Q: The target is the TipAS antibiotic-recognition domain-containing protein from Paenibacillus: MEPDKRGRDSGPAGSNVTEQDVLTQLGGESETQESQHKMQLWTKEDYLRSQREIDQINRDLKAAIEEGHHPGAPQVQRIIRRHYEWMSRYYTPSAMVYIGLGNLYVEQTEHKQLFTAYHPQLPVFLRDGMIIFAERELM

The starting nanobody, numbered sequentially along its chain, is: QVQLVESGGGLVQPRGSLRLSCAASGFTSSIRVMSWYRQAPGKEREMVSTIFIRNGKANYSDSVKGRFTISRDNAKNTVYLHMNSLKPEDTAVYYCNAYSYGDSPWGQGTQVTVSS

A: All structures and outcomes here are computed, and none has been measured.

Q: What do S29F, R32F and Y99F do to the nanobody?

A: This variant is expected to be a much weaker binder, and it has no reliable pose. In CDR1, Ser29 has no stable contact, but Arg32 forms a salt bridge with the target's Glu135. In CDR3, Tyr99 hydrogen-bonds to the target's Asp128. Phenylalanine can supply neither interaction, which may contribute.

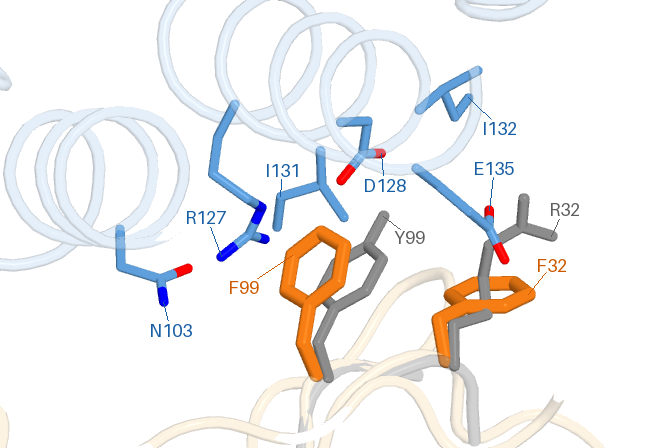
Y99F and R32F overlaid on the earlier pose, with old side chains gray, new ones orange and target residues, including Asp128 and Glu135, blue. The close-ups each come from a single predicted structure, whose polar contacts are dashed; the discussion ignores those that don't recur across predictions.

Q: What about R32Q, Y99N and S104L?

A: The prediction is a stronger binder, so this becomes the working design. Gln32 trades the salt bridge for packing on the target's Ile131. Asn99 keeps contact with Ile131, leaves Arg127 and Asp128, and hydrogen-bonds to the target's Asn103. In CDR3, Leu104 replaces serine's hydrogen bond to Arg127 with packing on the target's Asn103 and Glu107. The binder's Gly102 loses its backbone bond to Asp128. A better fit against these helices may outweigh the losses, though no mutation can be credited alone.

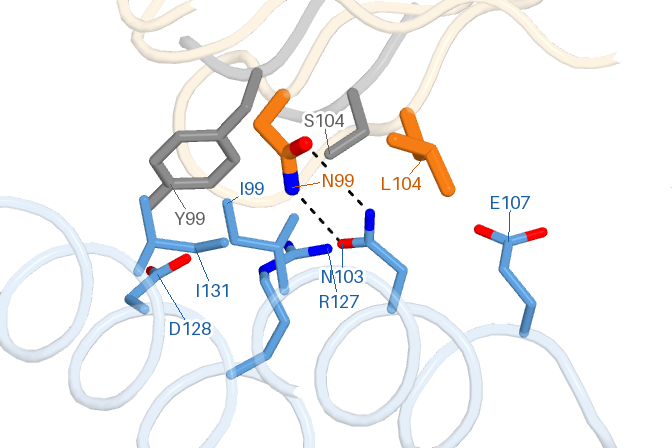
Y99N and S104L beside the target's Asn103, Glu107, Arg127 and Ile131.

Q: How does that design fare with R54S, N99F and L104S?

A: Expect a far weaker binder, with no dependable placement. Arg54 in CDR2 forms a salt bridge with the target's Glu135, which serine cannot do. The mutations also remove Asn99's hydrogen-bonding amide and Leu104's packing bulk.

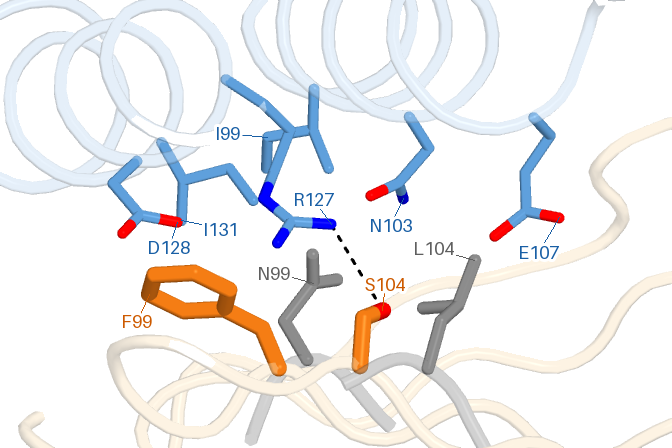
N99F and L104S near the target's Asn103, Glu107 and Ile131.

Q: And with A58R in CDR2, plus G102I and D103N in CDR3?

A: A much weaker binder is predicted. Position 58 only grazes the target's Met139, before and after, while positions 102 and 103 lose faint contacts around the target's Arg127. Such small changes explain little, though the loop may need glycine's flexibility.

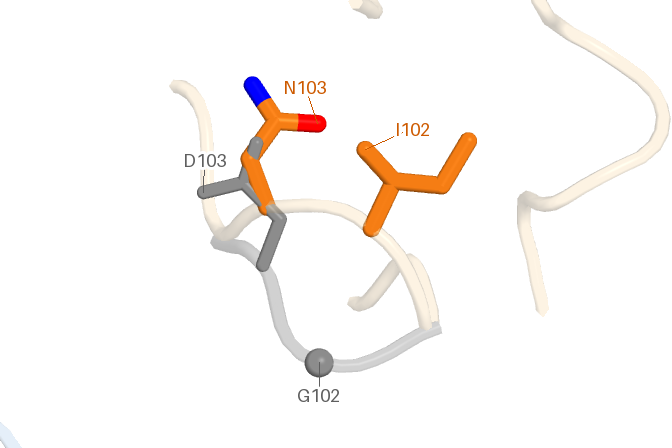
G102I and D103N, with the old binder overlaid on the new pose and no target residue near enough to draw.

Q: What follows from K57S, A58T and N99Y?

A: The variant should be a far weaker binder, going by the prediction, and its position is uncertain. Serine lacks the long chain that Lys57 in CDR2 rests on the target's Met139, while Ala58 has little contact to lose. Tyrosine may not reproduce Asn99's bond to the target's Asn103.

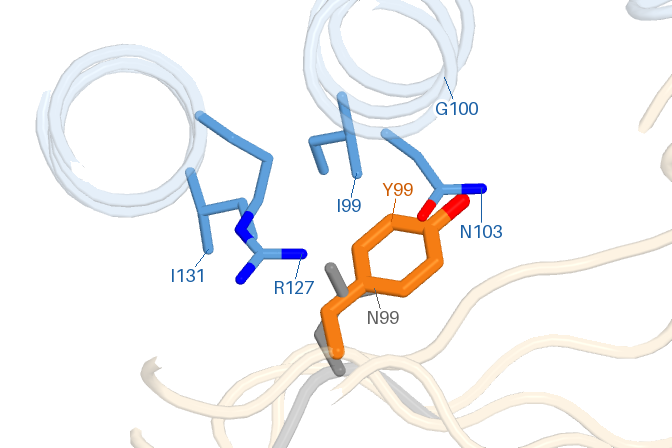
N99Y among the target's Ile99, Asn103, Arg127 and Ile131.

Q: Suppose the mutations are F52T, N55D and L104I.

A: They are expected to give a much weaker binder, lacking a trustworthy pose. In CDR2, Phe52 lies against the target's Ile99, Ala134, Glu135 and Met139, and Asn55 brushes Glu135. Aspartate could repel that glutamate, and isoleucine branches differently from Leu104.

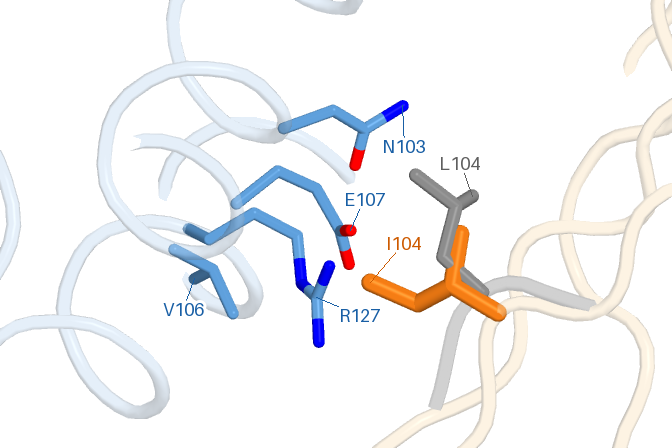
L104I overlaid on the earlier pose near the target's Asn103 and Glu107.

Q: How about N59D, G102N and L104E?

A: This is predicted to be a far weaker binder, with no settled pose. Asn59 in CDR2 sits against the target's Met96 and Met139, an unpromising place for a charge. Glu104 might repel the target's Glu107, and Asn102 reduces loop flexibility.

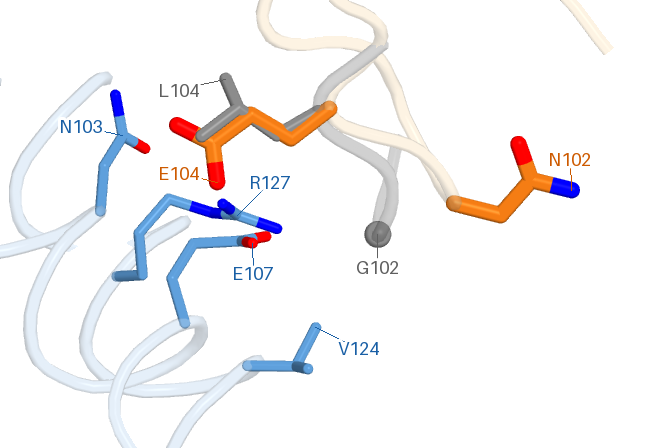
G102N and L104E overlaid on the earlier pose by the target's Glu107, Val124 and Arg127.

Q: What happens with R54Q, N59H and L104F?

A: A weaker binder is expected. His59 keeps both methionine contacts and adds the target's Ala95, and Phe104 packs where leucine does. Neutral Gln54, however, only skims the target's Glu135, so the missing salt bridge is a plausible cause.

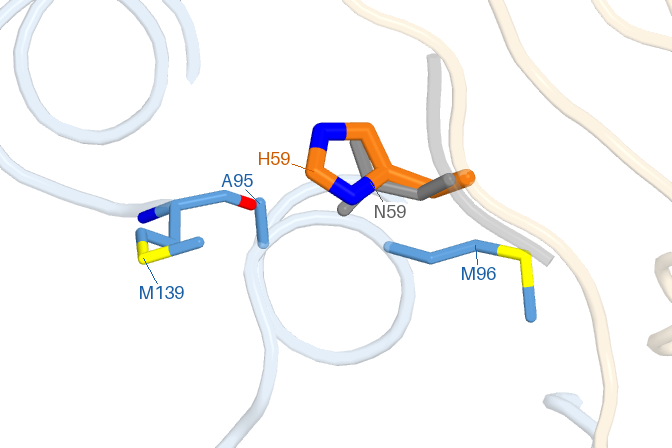
N59H beside the target's Ala95, Met96 and Met139.

Q: And Q32F, R54S and N55S?

A: These make for a much weaker predicted binder. Phe32 adds the target's Asp128 to its Ile131 contact, and Ser55 hydrogen-bonds to Glu135, but Ser54 loses the salt bridge. In the binder's framework, Glu46 and Met47 let go of the target's Gln25, and Met47 also leaves Leu26. Local gains may come at the cost of that distant anchor.

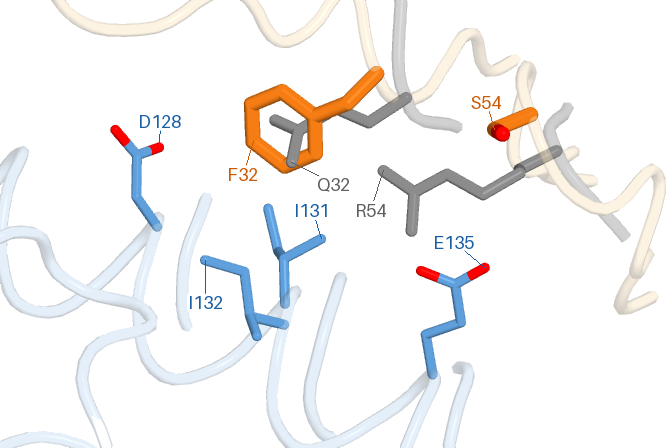
Q32F and R54S near the target's Asp128, Ile131 and Glu135.

Q: What do K57L, N59W and L104T give?

A: The expectation is a far weaker binder whose pose is unresolved. Leucine and tryptophan seem suited to the target's Met96 and Met139, but tryptophan may be too large. Threonine also has less reach than Leu104 toward the target's Glu107.

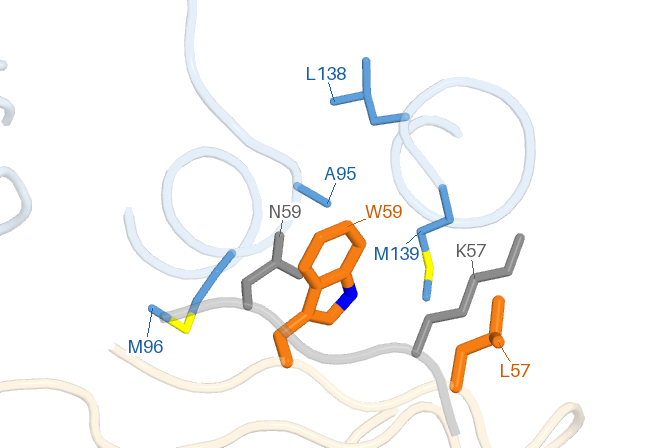
N59W and K57L by the target's Met96, Leu138 and Met139.

Q: What of F52Y, N55F and N99P?

A: That variant is expected to be a much weaker binder, and cannot be placed with confidence. It adds a hydroxyl to the packed ring at 52 and a bulky group near the target's Glu135. Proline removes Asn99's amide and could distort CDR3.

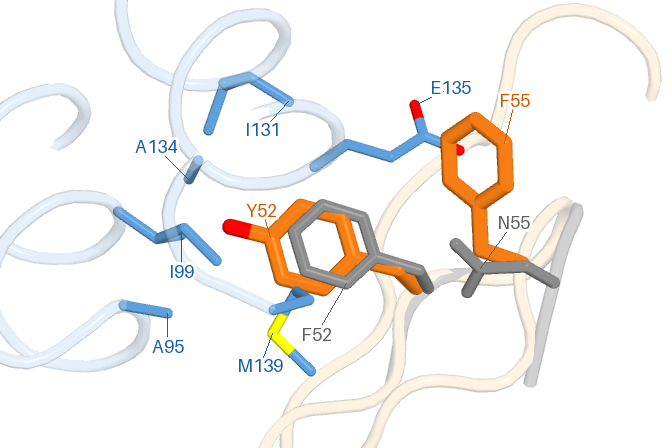
F52Y and N55F overlaid on the earlier pose near the target's Ile99, Glu135 and Met139.

Q: How do F52W, R54V and G102E turn out?

A: They yield a far weaker binder in the prediction. Trp52 keeps phenylalanine's partners, and Glu102 scarcely reaches the target's Arg127. Val54 loses the salt bridge to Glu135, although the binder's Lys57 forms one instead and Asn55 adds a hydrogen bond. Gln32 gains a bond to the target's Asp128, while framework Ser61 leaves Gly27. These mixed changes do not explain so large a drop.

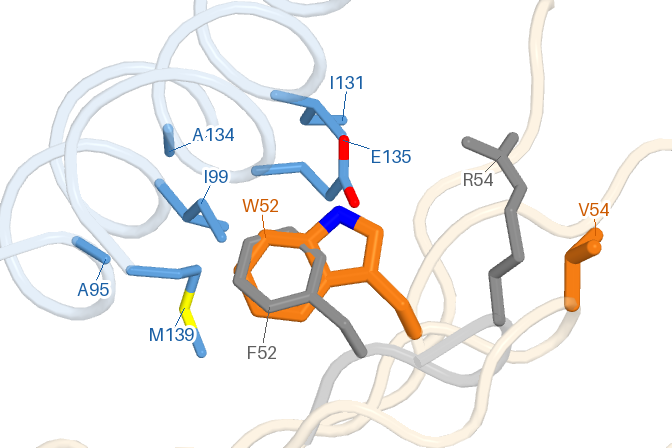
F52W and R54V beside the target's Ile99, Ala134, Glu135 and Met139.

Q: What if the mutations are R54Y, K57Y and G102E?

A: A much weaker binder is the computed result, without a credible pose. Replacing Arg54 and Lys57 removes positive charge near the target's Glu135 and Met139, and Gly102 gives way to an acid. The more negative binder may suit this acidic region poorly.

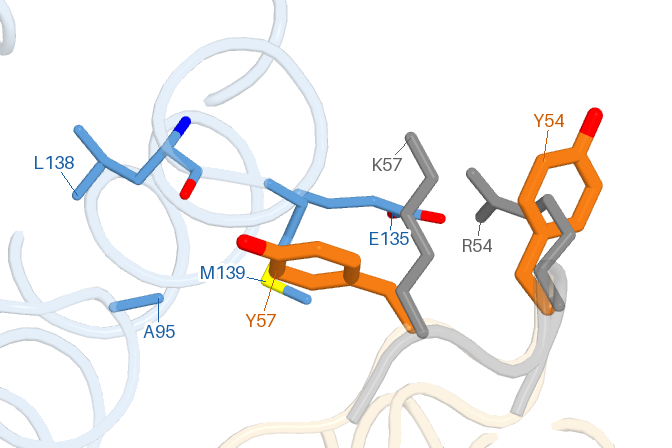
K57Y and R54Y overlaid on the earlier pose by the target's Glu135, Leu138 and Met139.

Q: And Q32I, F52V and A58V?

A: This set is predicted to make a far weaker binder, with its placement in doubt. Gln32 packs on the target's Ile131, and Phe52 on the patch around Ile99. All the replacements branch close to the backbone, which might hamper the loops' fit.

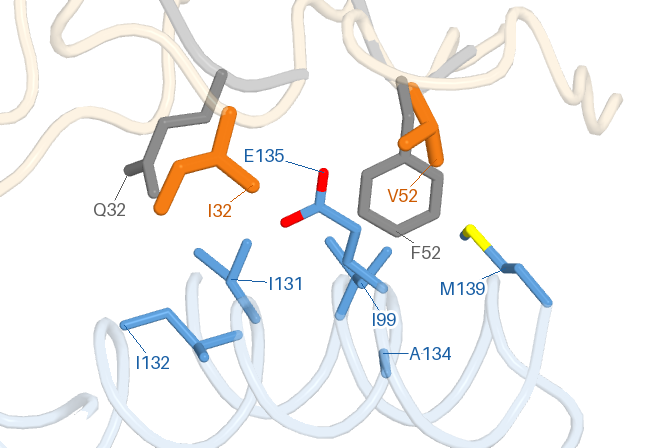
F52V and Q32I near the target's Ile99, Ile131 and Glu135.

Q: What comes of F52R, R54Y and N59G?

A: Expect a much weaker binder with no convincing pose. Arginine brings charge to Phe52's largely nonpolar patch, tyrosine cannot form Arg54's salt bridge, and glycine leaves no side chain for the target's Met96.

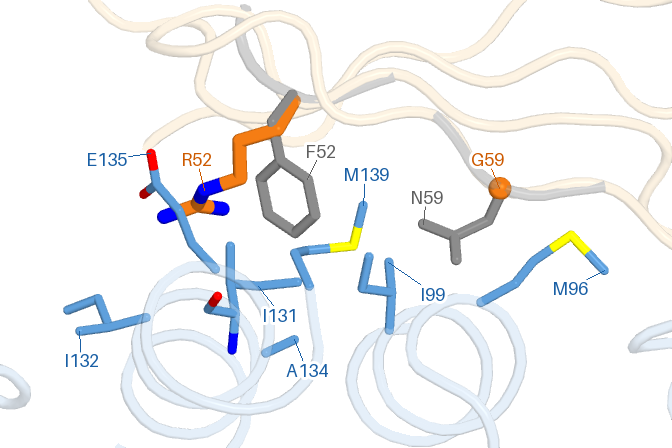
F52R and N59G overlaid on the earlier pose near the target's Met96, Ile99 and Met139.

Q: How about F52N, N59S and Y101N?

A: The variant is expected to be a stronger binder and becomes the working design. Asn52 keeps only the target's Met139. Ser59 leaves Met139 but still packs on Met96 and now hydrogen-bonds to its backbone. Position 101 in CDR3 has no stable contact before or after. Meanwhile, the binder's Gln32 gains packing and a hydrogen bond with Glu135, and Gly102's backbone bonds to the target's Arg127. Smaller side chains may let these bonds form, though their separate effects are unknown.

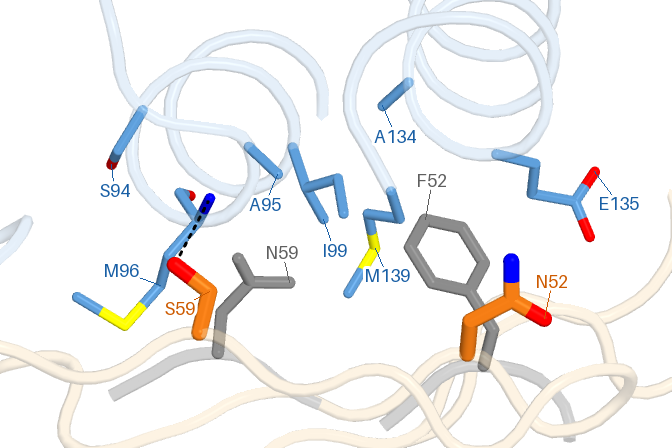
F52N and N59S beside the target's Met96, Ile99 and Met139.

Q: What do T50R, S59R and G102S do to that design?

A: They produce a far weaker predicted binder, with no clear pose. Thr50 in CDR2 and Ser59 both nestle against the target's Met96, where long, charged arginines may crowd and repel each other. Serine at 102 could disturb the backbone bond to Arg127.

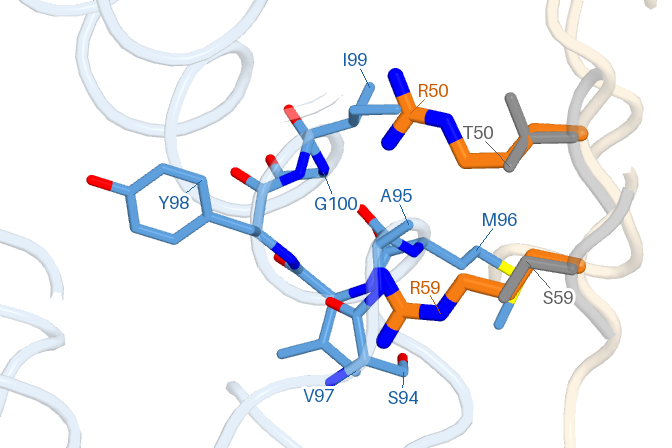
S59R and T50R overlaid on the earlier pose around the target's Met96 and Ile99.

Q: And K57R, N99A and D103S?

A: This variant is expected to be a much weaker binder, and its pose is unreliable. Arginine keeps Lys57's charge but changes its shape beside the target's Met139. Alanine cannot make Asn99's bond to the target's Asn103, and serine removes the binder's Asp103 charge near Arg127.

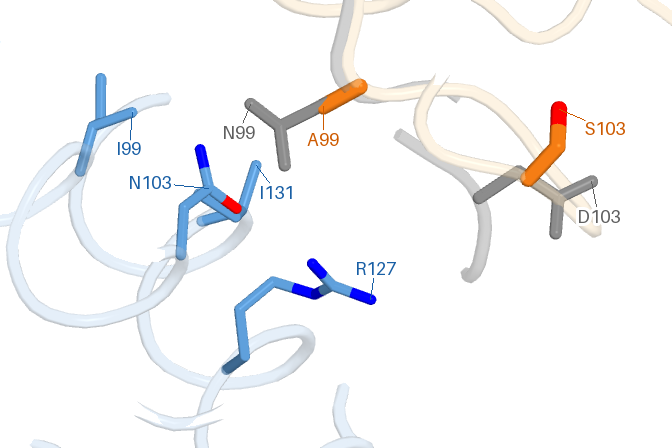
N99A and D103S overlaid on the earlier pose near the target's Asn103, Arg127 and Ile131.

Q: Which design is best overall?

A: The one carrying R32Q, F52N, N59S, Y99N, Y101N and S104L. It is expected to be a much stronger binder than the start, with a confidently modelled interface. Its sequence is: QVQLVESGGGLVQPRGSLRLSCAASGFTSSIQVMSWYRQAPGKEREMVSTINIRNGKASYSDSVKGRFTISRDNAKNTVYLHMNSLKPEDTAVYYCNANSNGDLPWGQGTQVTVSS

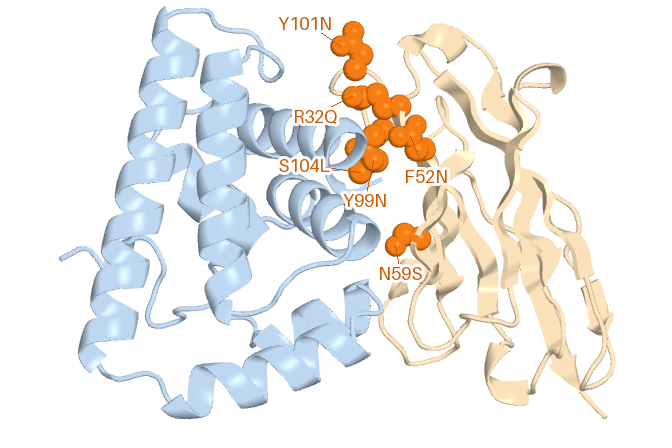
The final complex, with the target pale blue, the binder pale orange and side chains that differ from the start as orange spheres.

Q: What does this target want from a binder?

A: The predictions favor keeping the framework contacts. The binder's Glu44, Glu46 and Met47 meet the target's Gln25, and Met47 also covers Leu26, Met96 and Gly100. Ser61 and Asp62 hold the stretch from the target's Gly27 to Ser30, and Trp106 bonds to Glu107.

In the loops, they favor compact polar side chains, with Thr50 and Ser59 at the target's Met96, Asn52 beside Lys57 at Met139, Gln32 at Ile131 and Glu135, and Asn99 at Asn103. Nonpolar packing comes from Val33 on the target's Ile99 and Leu104 on Asn103 and Glu107.

They also favor retaining Gly102 and Arg54, since every variant replacing either is a weaker predicted binder, although Arg54's salt bridge is not a steady feature of the final interface. They disfavor bulky residues at binder positions 50, 59 and 99, and added acids near the target's Glu107 and Glu135. Because mutations always come in groups, each of these preferences remains an inference.